# Tuning a nanobody against the FAD-binding domain of a dihydroorotate dehydrogenase subunit

The target is the FAD-binding FR-type domain of the probable dihydroorotate dehydrogenase B (NAD(+)) electron transfer subunit from *Methanocaldococcus jannaschii*.

Target sequence: EKPVICRIKEIIEESPTVKTFVVDKDFDFKPGQFAMLWLPGVDEKPFGFSSKNSFSVARVGEFTKKMHELKEGDIIGVRGPYGTYFEP

Starting nanobody, numbered sequentially along the chain: QVQLVETGGGSVQAGDSLTLSCAASERIDSLLAMGWYRQVPGKEREPVAALLMFDGSTNYADSVEGRFTISRDNAKNTMYLRMSSLKPEDTAVYYCAAAKLDSSRRVPYYWGQGTQVTVSS

Backbone model:
Amino acid sequence: EKPVICRIKEIIEESPTVKTFVVDKDFDFKPGQFAMLWLPGVDEKPFGFSSKNSFSVARVGEFTKKMHELKEGDIIGVRGPYGTYFEP
Amino acid sequence: QVQLVETGGGSVQAGDSLTLSCAASERIDSLLAMGWYRQVPGKEREPVAALLMFDGSTNYADSVEGRFTISRDNAKNTMYLRMSSLKPEDTAVYYCAAAKLDSSRRVPYYWGQGTQVTVSS
């Protein structure tokens, strides 16, 4: 299960502590599903989809602080969608 | 191999509240996600509420938003579903589920056996 390599197209500051990251790839997700977001050389963590190509990230710890340091053009990996809705 | 056990189901009147509990056999703060699903006989199991363990974010089905609240108590390894303003349409078997990241980086899901909720008009 290799991550899909994505480039950040846009970063939207929703609040002082929440940013939405828009990527250059679309994902077919259903409500309640999540993806594993990968920061190369760092870690991967789960986040819900805010749209087919975006994720909203609250700054709550070390991983999300590093996510908030990203800029347009930076690379992340995306694995998923995951969730019980896709159970075989 | 996560074991999940639901409790708290029962029969109530429309407008009443119930709280369901889901006890897990391992620490829930090490899981990726947990959620509640429900099934009416003859229909497919449908999602009700989901909780991402990492950041605490929640999602609800439109039919229950504003009435149901998912929550957790890490110390008790227990997830909850507080159901308010219950309607006859909420009658179903409720299942809890959990997603775990395994050592092969796969995301298997685990299910409880279900608890019946019946809401009379």

All structures and effects on binding described here are computational predictions, not measurements.

## The CDR loops facing target F34 and T84

The first variant, P108Y in CDR3, is expected to be a weaker binder than the starting design, our initial baseline. Neither side chain holds a steady contact with the target. However, binder Y37 loses its hydrogen bond to target T84, and nearby packing shifts toward target F86. The proline may help by shaping the loop.

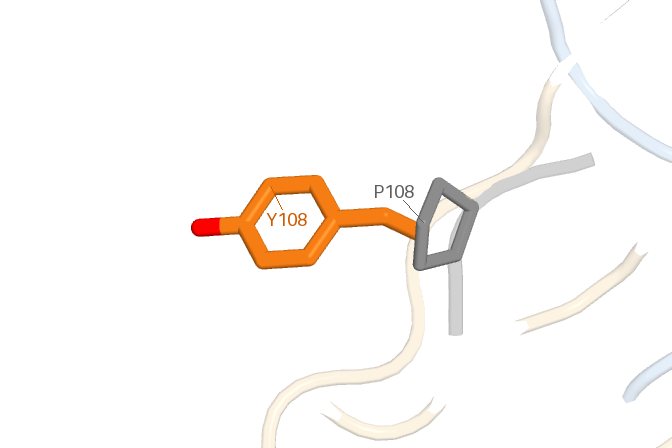
P108Y, with no target residue near enough to draw; close-ups show old side chains in gray, new ones in orange and target residues in blue. Only one of the repeated predictions is pictured each time, with dashes for its possible hydrogen bonds; a bond that most other predictions lack is treated as absent in the text.

With L32R/F54D, predicted binding is sharply reduced, and the nanobody cannot be placed reliably. In the baseline, CDR1's L32 rests on target F34, M36 and P46, while CDR2's F54 covers target K45, P46, F47 and T64. Charges probably suit this largely hydrophobic surface poorly, though the two effects cannot be separated.

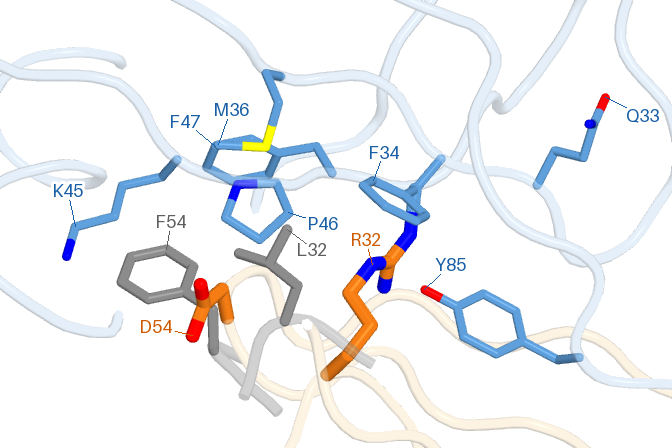
L32R/F54D with target F34, M36, K45, P46 and F47.

A33F, in CDR1, is expected to give a weaker binder. The ring keeps alanine's contact with target F34 and reaches G83, but binder Y37 loses its bond to target T84 and binder P47 leaves target Y85. The added bulk may push these framework residues out of position.

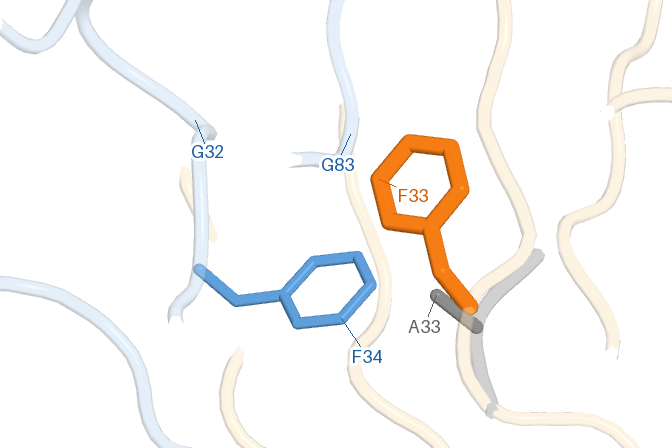
A33F with target G32, F34 and G83.

Predicted binding is greatly reduced by the CDR3 pair L101S/Y109R, which yields no dependable docking arrangement. L101 only grazes target M36, E44 and R79, whereas Y109 lies against target G83 and T84. Losing the tyrosine is the likelier cause, but it is not tested alone.

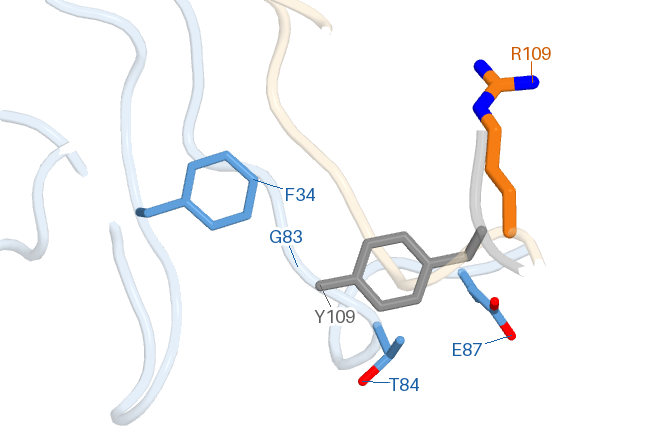
Y109R, overlaid on the baseline pose, with target F34, G83, T84 and E87.

## CDR1 and CDR2, from target T84 to F47

For A33E/N59H, predicted binding is improved. E33 trades alanine's contact with target F34 for packing on G83 and T84, and hydrogen-bonds to both the backbone and side chain of T84. A carboxylate is well suited to accepting such bonds. In CDR2, H59 keeps asparagine's contact with target G32 and adds F86. Either substitution could be responsible, and both enter the baseline.

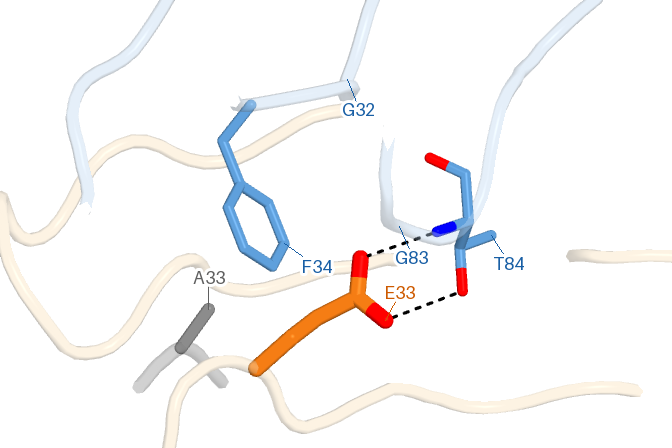
A33E with target G32, F34, G83 and T84.

F54I is expected to be a much weaker binder. The baseline phenylalanine now touches target F34, P46 and F47, while isoleucine reaches only the last two. Hydrophobicity alone appears insufficient here, and a branched side chain may fit less well than a flat ring.

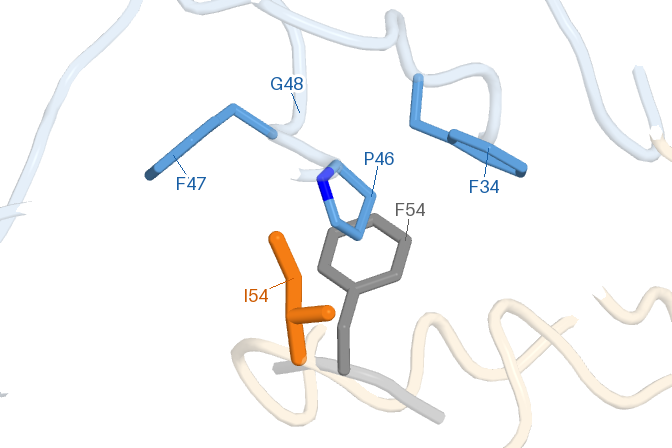
F54I with target F34, P46, F47 and G48.

F54H/L101I also leaves predicted binding much reduced. H54 keeps target P46 and F47 and exchanges F34 for K45, while residue 101 still only brushes the target. Binder E33 and L52 even gain contacts. The smaller, more polar ring may pack less favorably, though I101 could share the cost.

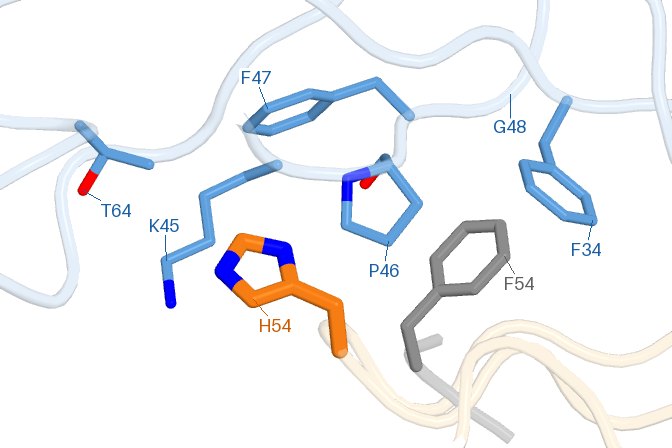
F54H with target F34, K45, P46, F47 and T64.

## The patch around target F34, M36 and P46

The CDR3 substitution A99L is expected to make a stronger binder. Alanine has no lasting contact, but leucine reaches target F34, plausibly filling a gap beside the ring. Binder Y109 also gains a hydrogen bond to target T84 while letting go of G83. L99 joins the baseline.

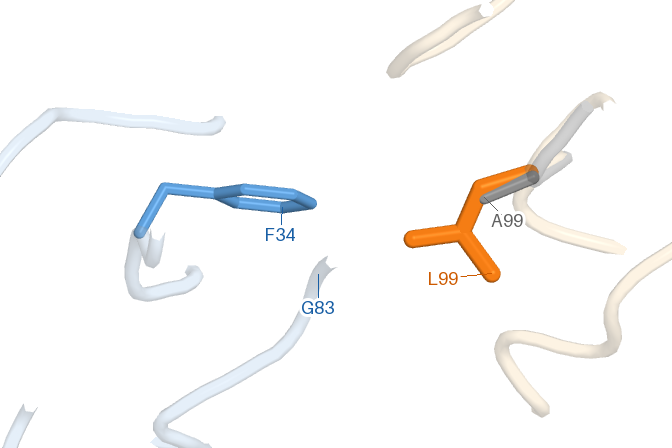
A99L with target F34 and G83.

With L32K, predicted binding is heavily reduced and the pose becomes uncertain. Leucine's packing on target F34, M36 and P46 can no longer be located in a reliable complex. Burying a charge among these nonpolar residues is probably costly, which also fits the earlier L32R/F54D result.

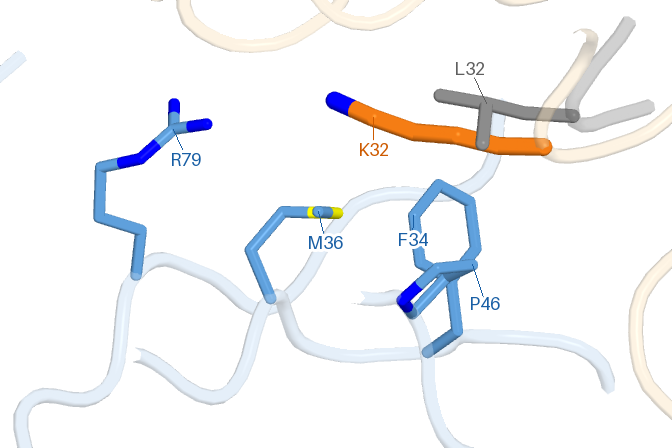
L32K with target F34, M36, P46 and R79.

L32A, too, is expected to be a far weaker binder. Alanine retains target F34 but cannot reach M36 or P46, and new contacts from binder L101 and R105 do not compensate. Taken with lysine, this suggests that position 32 needs both nonpolar character and enough size.

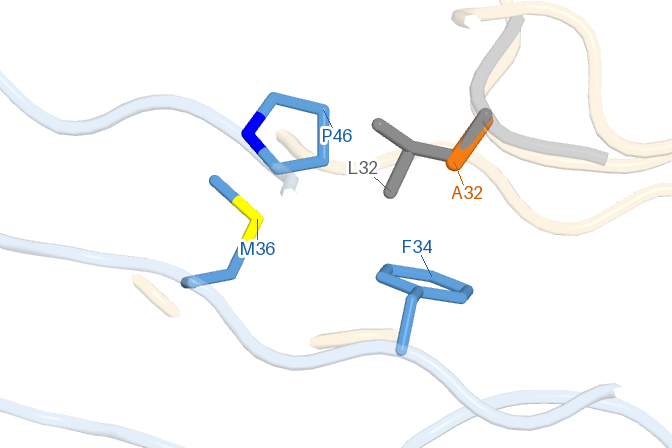
L32A with target F34, M36 and P46.

Predicted binding is reduced for the CDR2 pair L52F/F54W. Where L52 touches only target F34, F52 adds P46 and F47. W54 exchanges target F34 for K45 and hydrogen-bonds to the P46 backbone. These richer contacts do not explain the outcome, although two enlarged neighbors might fit awkwardly.

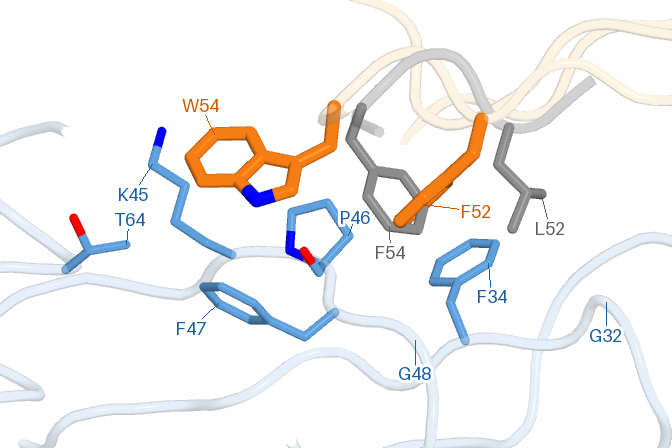
L52F/F54W with target F34, K45, P46 and F47.

## The polar contacts and the edges of the patch

E33N/K100R is expected to be a weaker binder. The shorter, neutral N33 touches target F34 but loses glutamate's packing on G83 and T84 and both hydrogen bonds. Position 100 in CDR3 has no steady contact either way, so the lost bonds are the more plausible explanation.

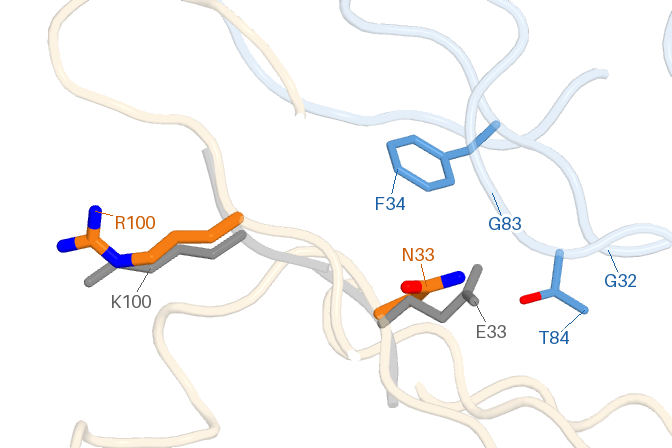
E33N/K100R with target G32, F34, G83 and T84.

For L99I/L101D, predicted binding is strongly reduced. I99 still meets target F34, but D101 loses leucine's light touch on target M36 and R79. Binder E33 also leaves target G83, and binder Y37 stops packing on target T84. Altered branching at 99 or a charge beside the hydrophobic patch could be at fault.

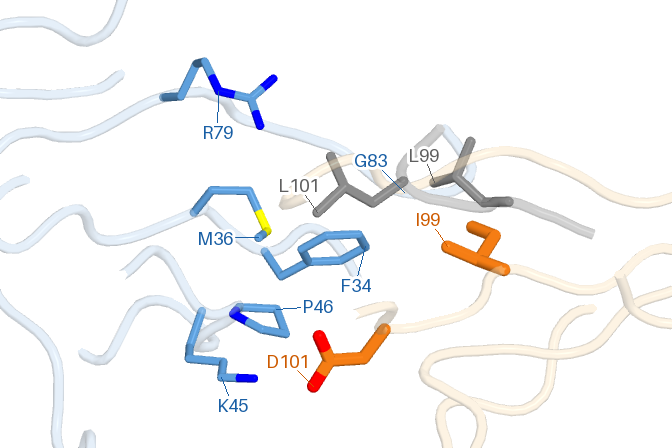
L99I/L101D with target F34, M36, P46 and R79.

R105D, in CDR3, is expected to produce a weaker binder. Arginine forms a salt bridge with target E44 despite lying near the positive target R79. Aspartate keeps the backbone hydrogen bond to R79 but puts a negative charge beside E44. Pairing with E44 seems to matter more than avoiding R79.

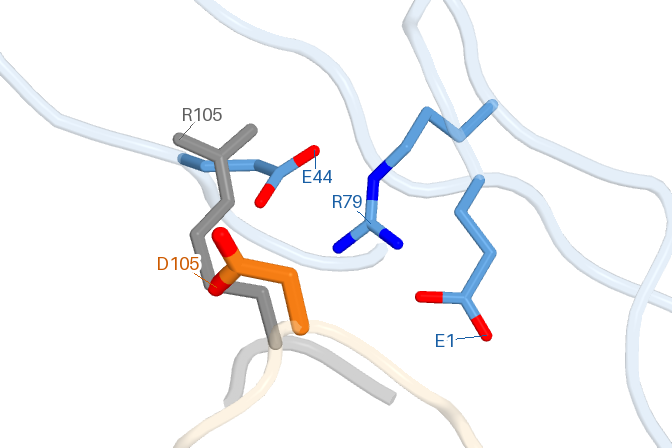
R105D with target E1, E44 and R79.

F54M reduces predicted binding, though less than F54I does. Methionine likewise keeps target P46 and F47 and loses F34. Its flexible chain may adapt better than isoleucine while still falling short of phenylalanine's broad face.

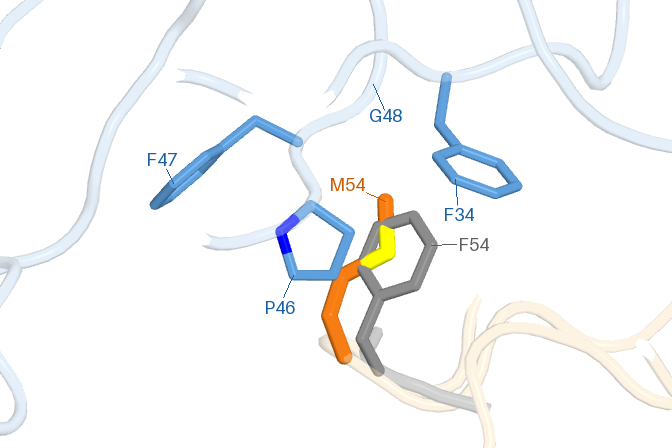
F54M with target F34, P46, F47 and G48.

With A50V/V107F, predicted binding is essentially unchanged, so the baseline stays. V50 in CDR2 touches target T84 and F86, just as alanine does. F107 in CDR3 extends valine's contact with target Y82 to F34, M36 and R79, while binder E33 loses target G83. Touching more of the target brings no evident benefit here.

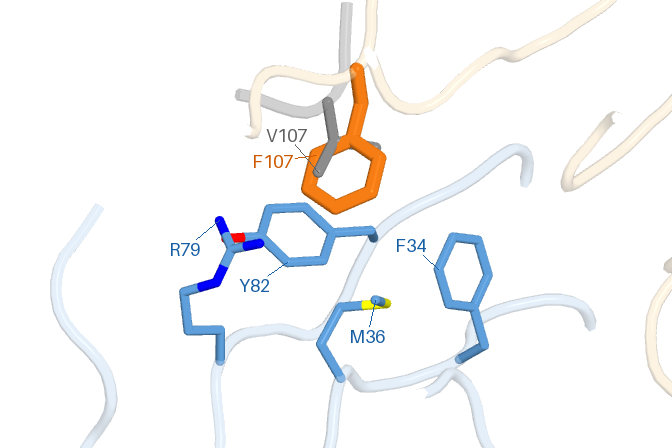
V107F with target F34, M36, R79 and Y82.

E33K/R106Y is expected to be a much weaker binder, with no trustworthy pose. Lysine cannot accept the hydrogen bonds that glutamate takes from target T84. R106 in CDR3 has no steady contact in the baseline, which points toward position 33 without excluding an effect of the tyrosine.

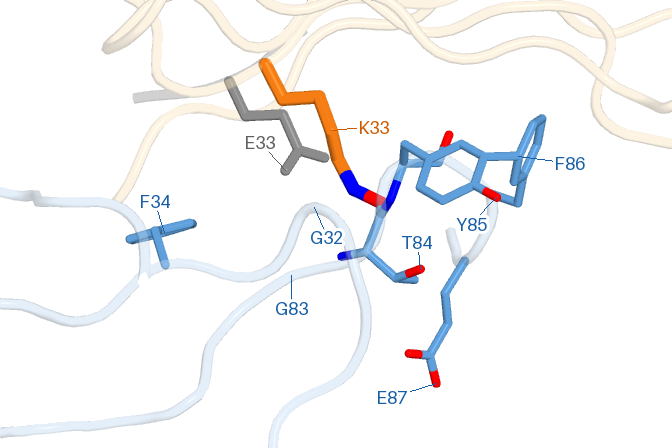
E33K with target F34, G83, T84, Y85 and F86.

Predicted binding is improved by D55T/V107I. In CDR2, T55 packs on target F47, where aspartate makes no steady contact, and I107 adds target M36 to valine's Y82. Binder L52 gains target P46 and F47, binder E33 shifts from target G83 to F34, and binder F54 releases F34. Both substitutions plausibly extend the nonpolar packing, and they are kept together without separate credit.

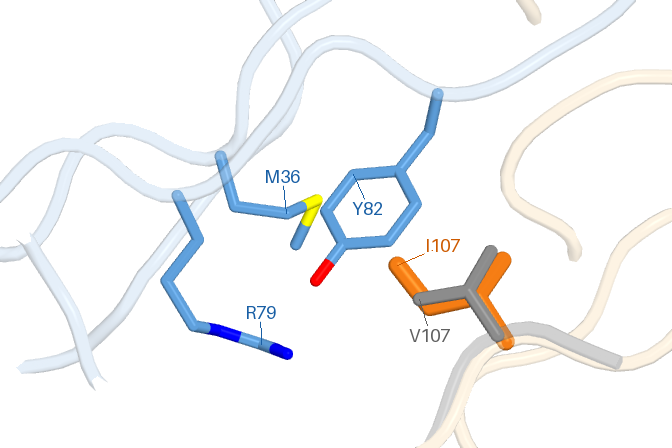
V107I with target M36, R79 and Y82.

## The whole interface

The best design carries A33E/D55T/N59H/A99L/V107I. It is expected to be a much stronger binder than the starting nanobody, and its interface is predicted with confidence.

Final sequence: QVQLVETGGGSVQAGDSLTLSCAASERIDSLLEMGWYRQVPGKEREPVAALLMFTGSTHYADSVEGRFTISRDNAKNTMYLRMSSLKPEDTAVYYCAALKLDSSRRIPYYWGQGTQVTVSS

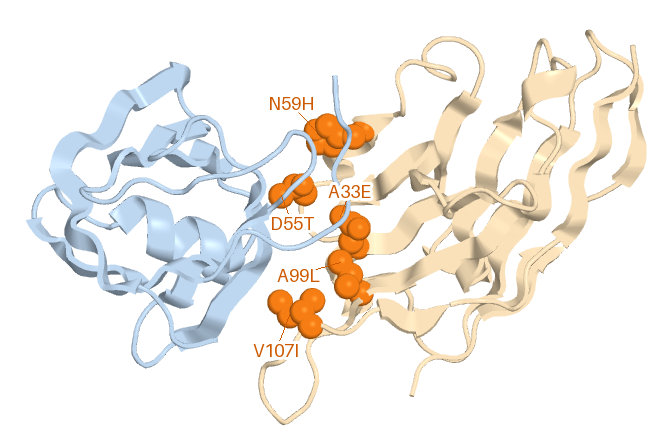
The final complex, with the target in pale blue, the binder in pale orange and side chains that differ from the start as orange spheres.

The predictions favor close-fitting nonpolar side chains over target F34, M36, P46 and F47. Binder position 32 needs leucine's bulk without a charge, 54 does best as phenylalanine, and leucine at 99 adds packing on F34. Binder L52, T55 and I107 complete this cover, with I107 also reaching target Y82.

At target T84, the predictions favor hydrogen-bonding partners: binder E33, Y37 and Y109. The support for E33 and Y109 comes from paired substitutions, so it is less direct. Nearby, binder P47, A50, H59 and A61 pack on target F86. At the other edge, a positive side chain at binder 105 suits target E44.

The changes to avoid are charging or shrinking binder 32, replacing F54, placing a bulky ring or positive charge at 33, and making 105 acidic. Binder P108 is also worth keeping despite its lack of contacts. Larger aromatics add contacts in several variants without improving predicted binding, so this target appears to reward fit over size.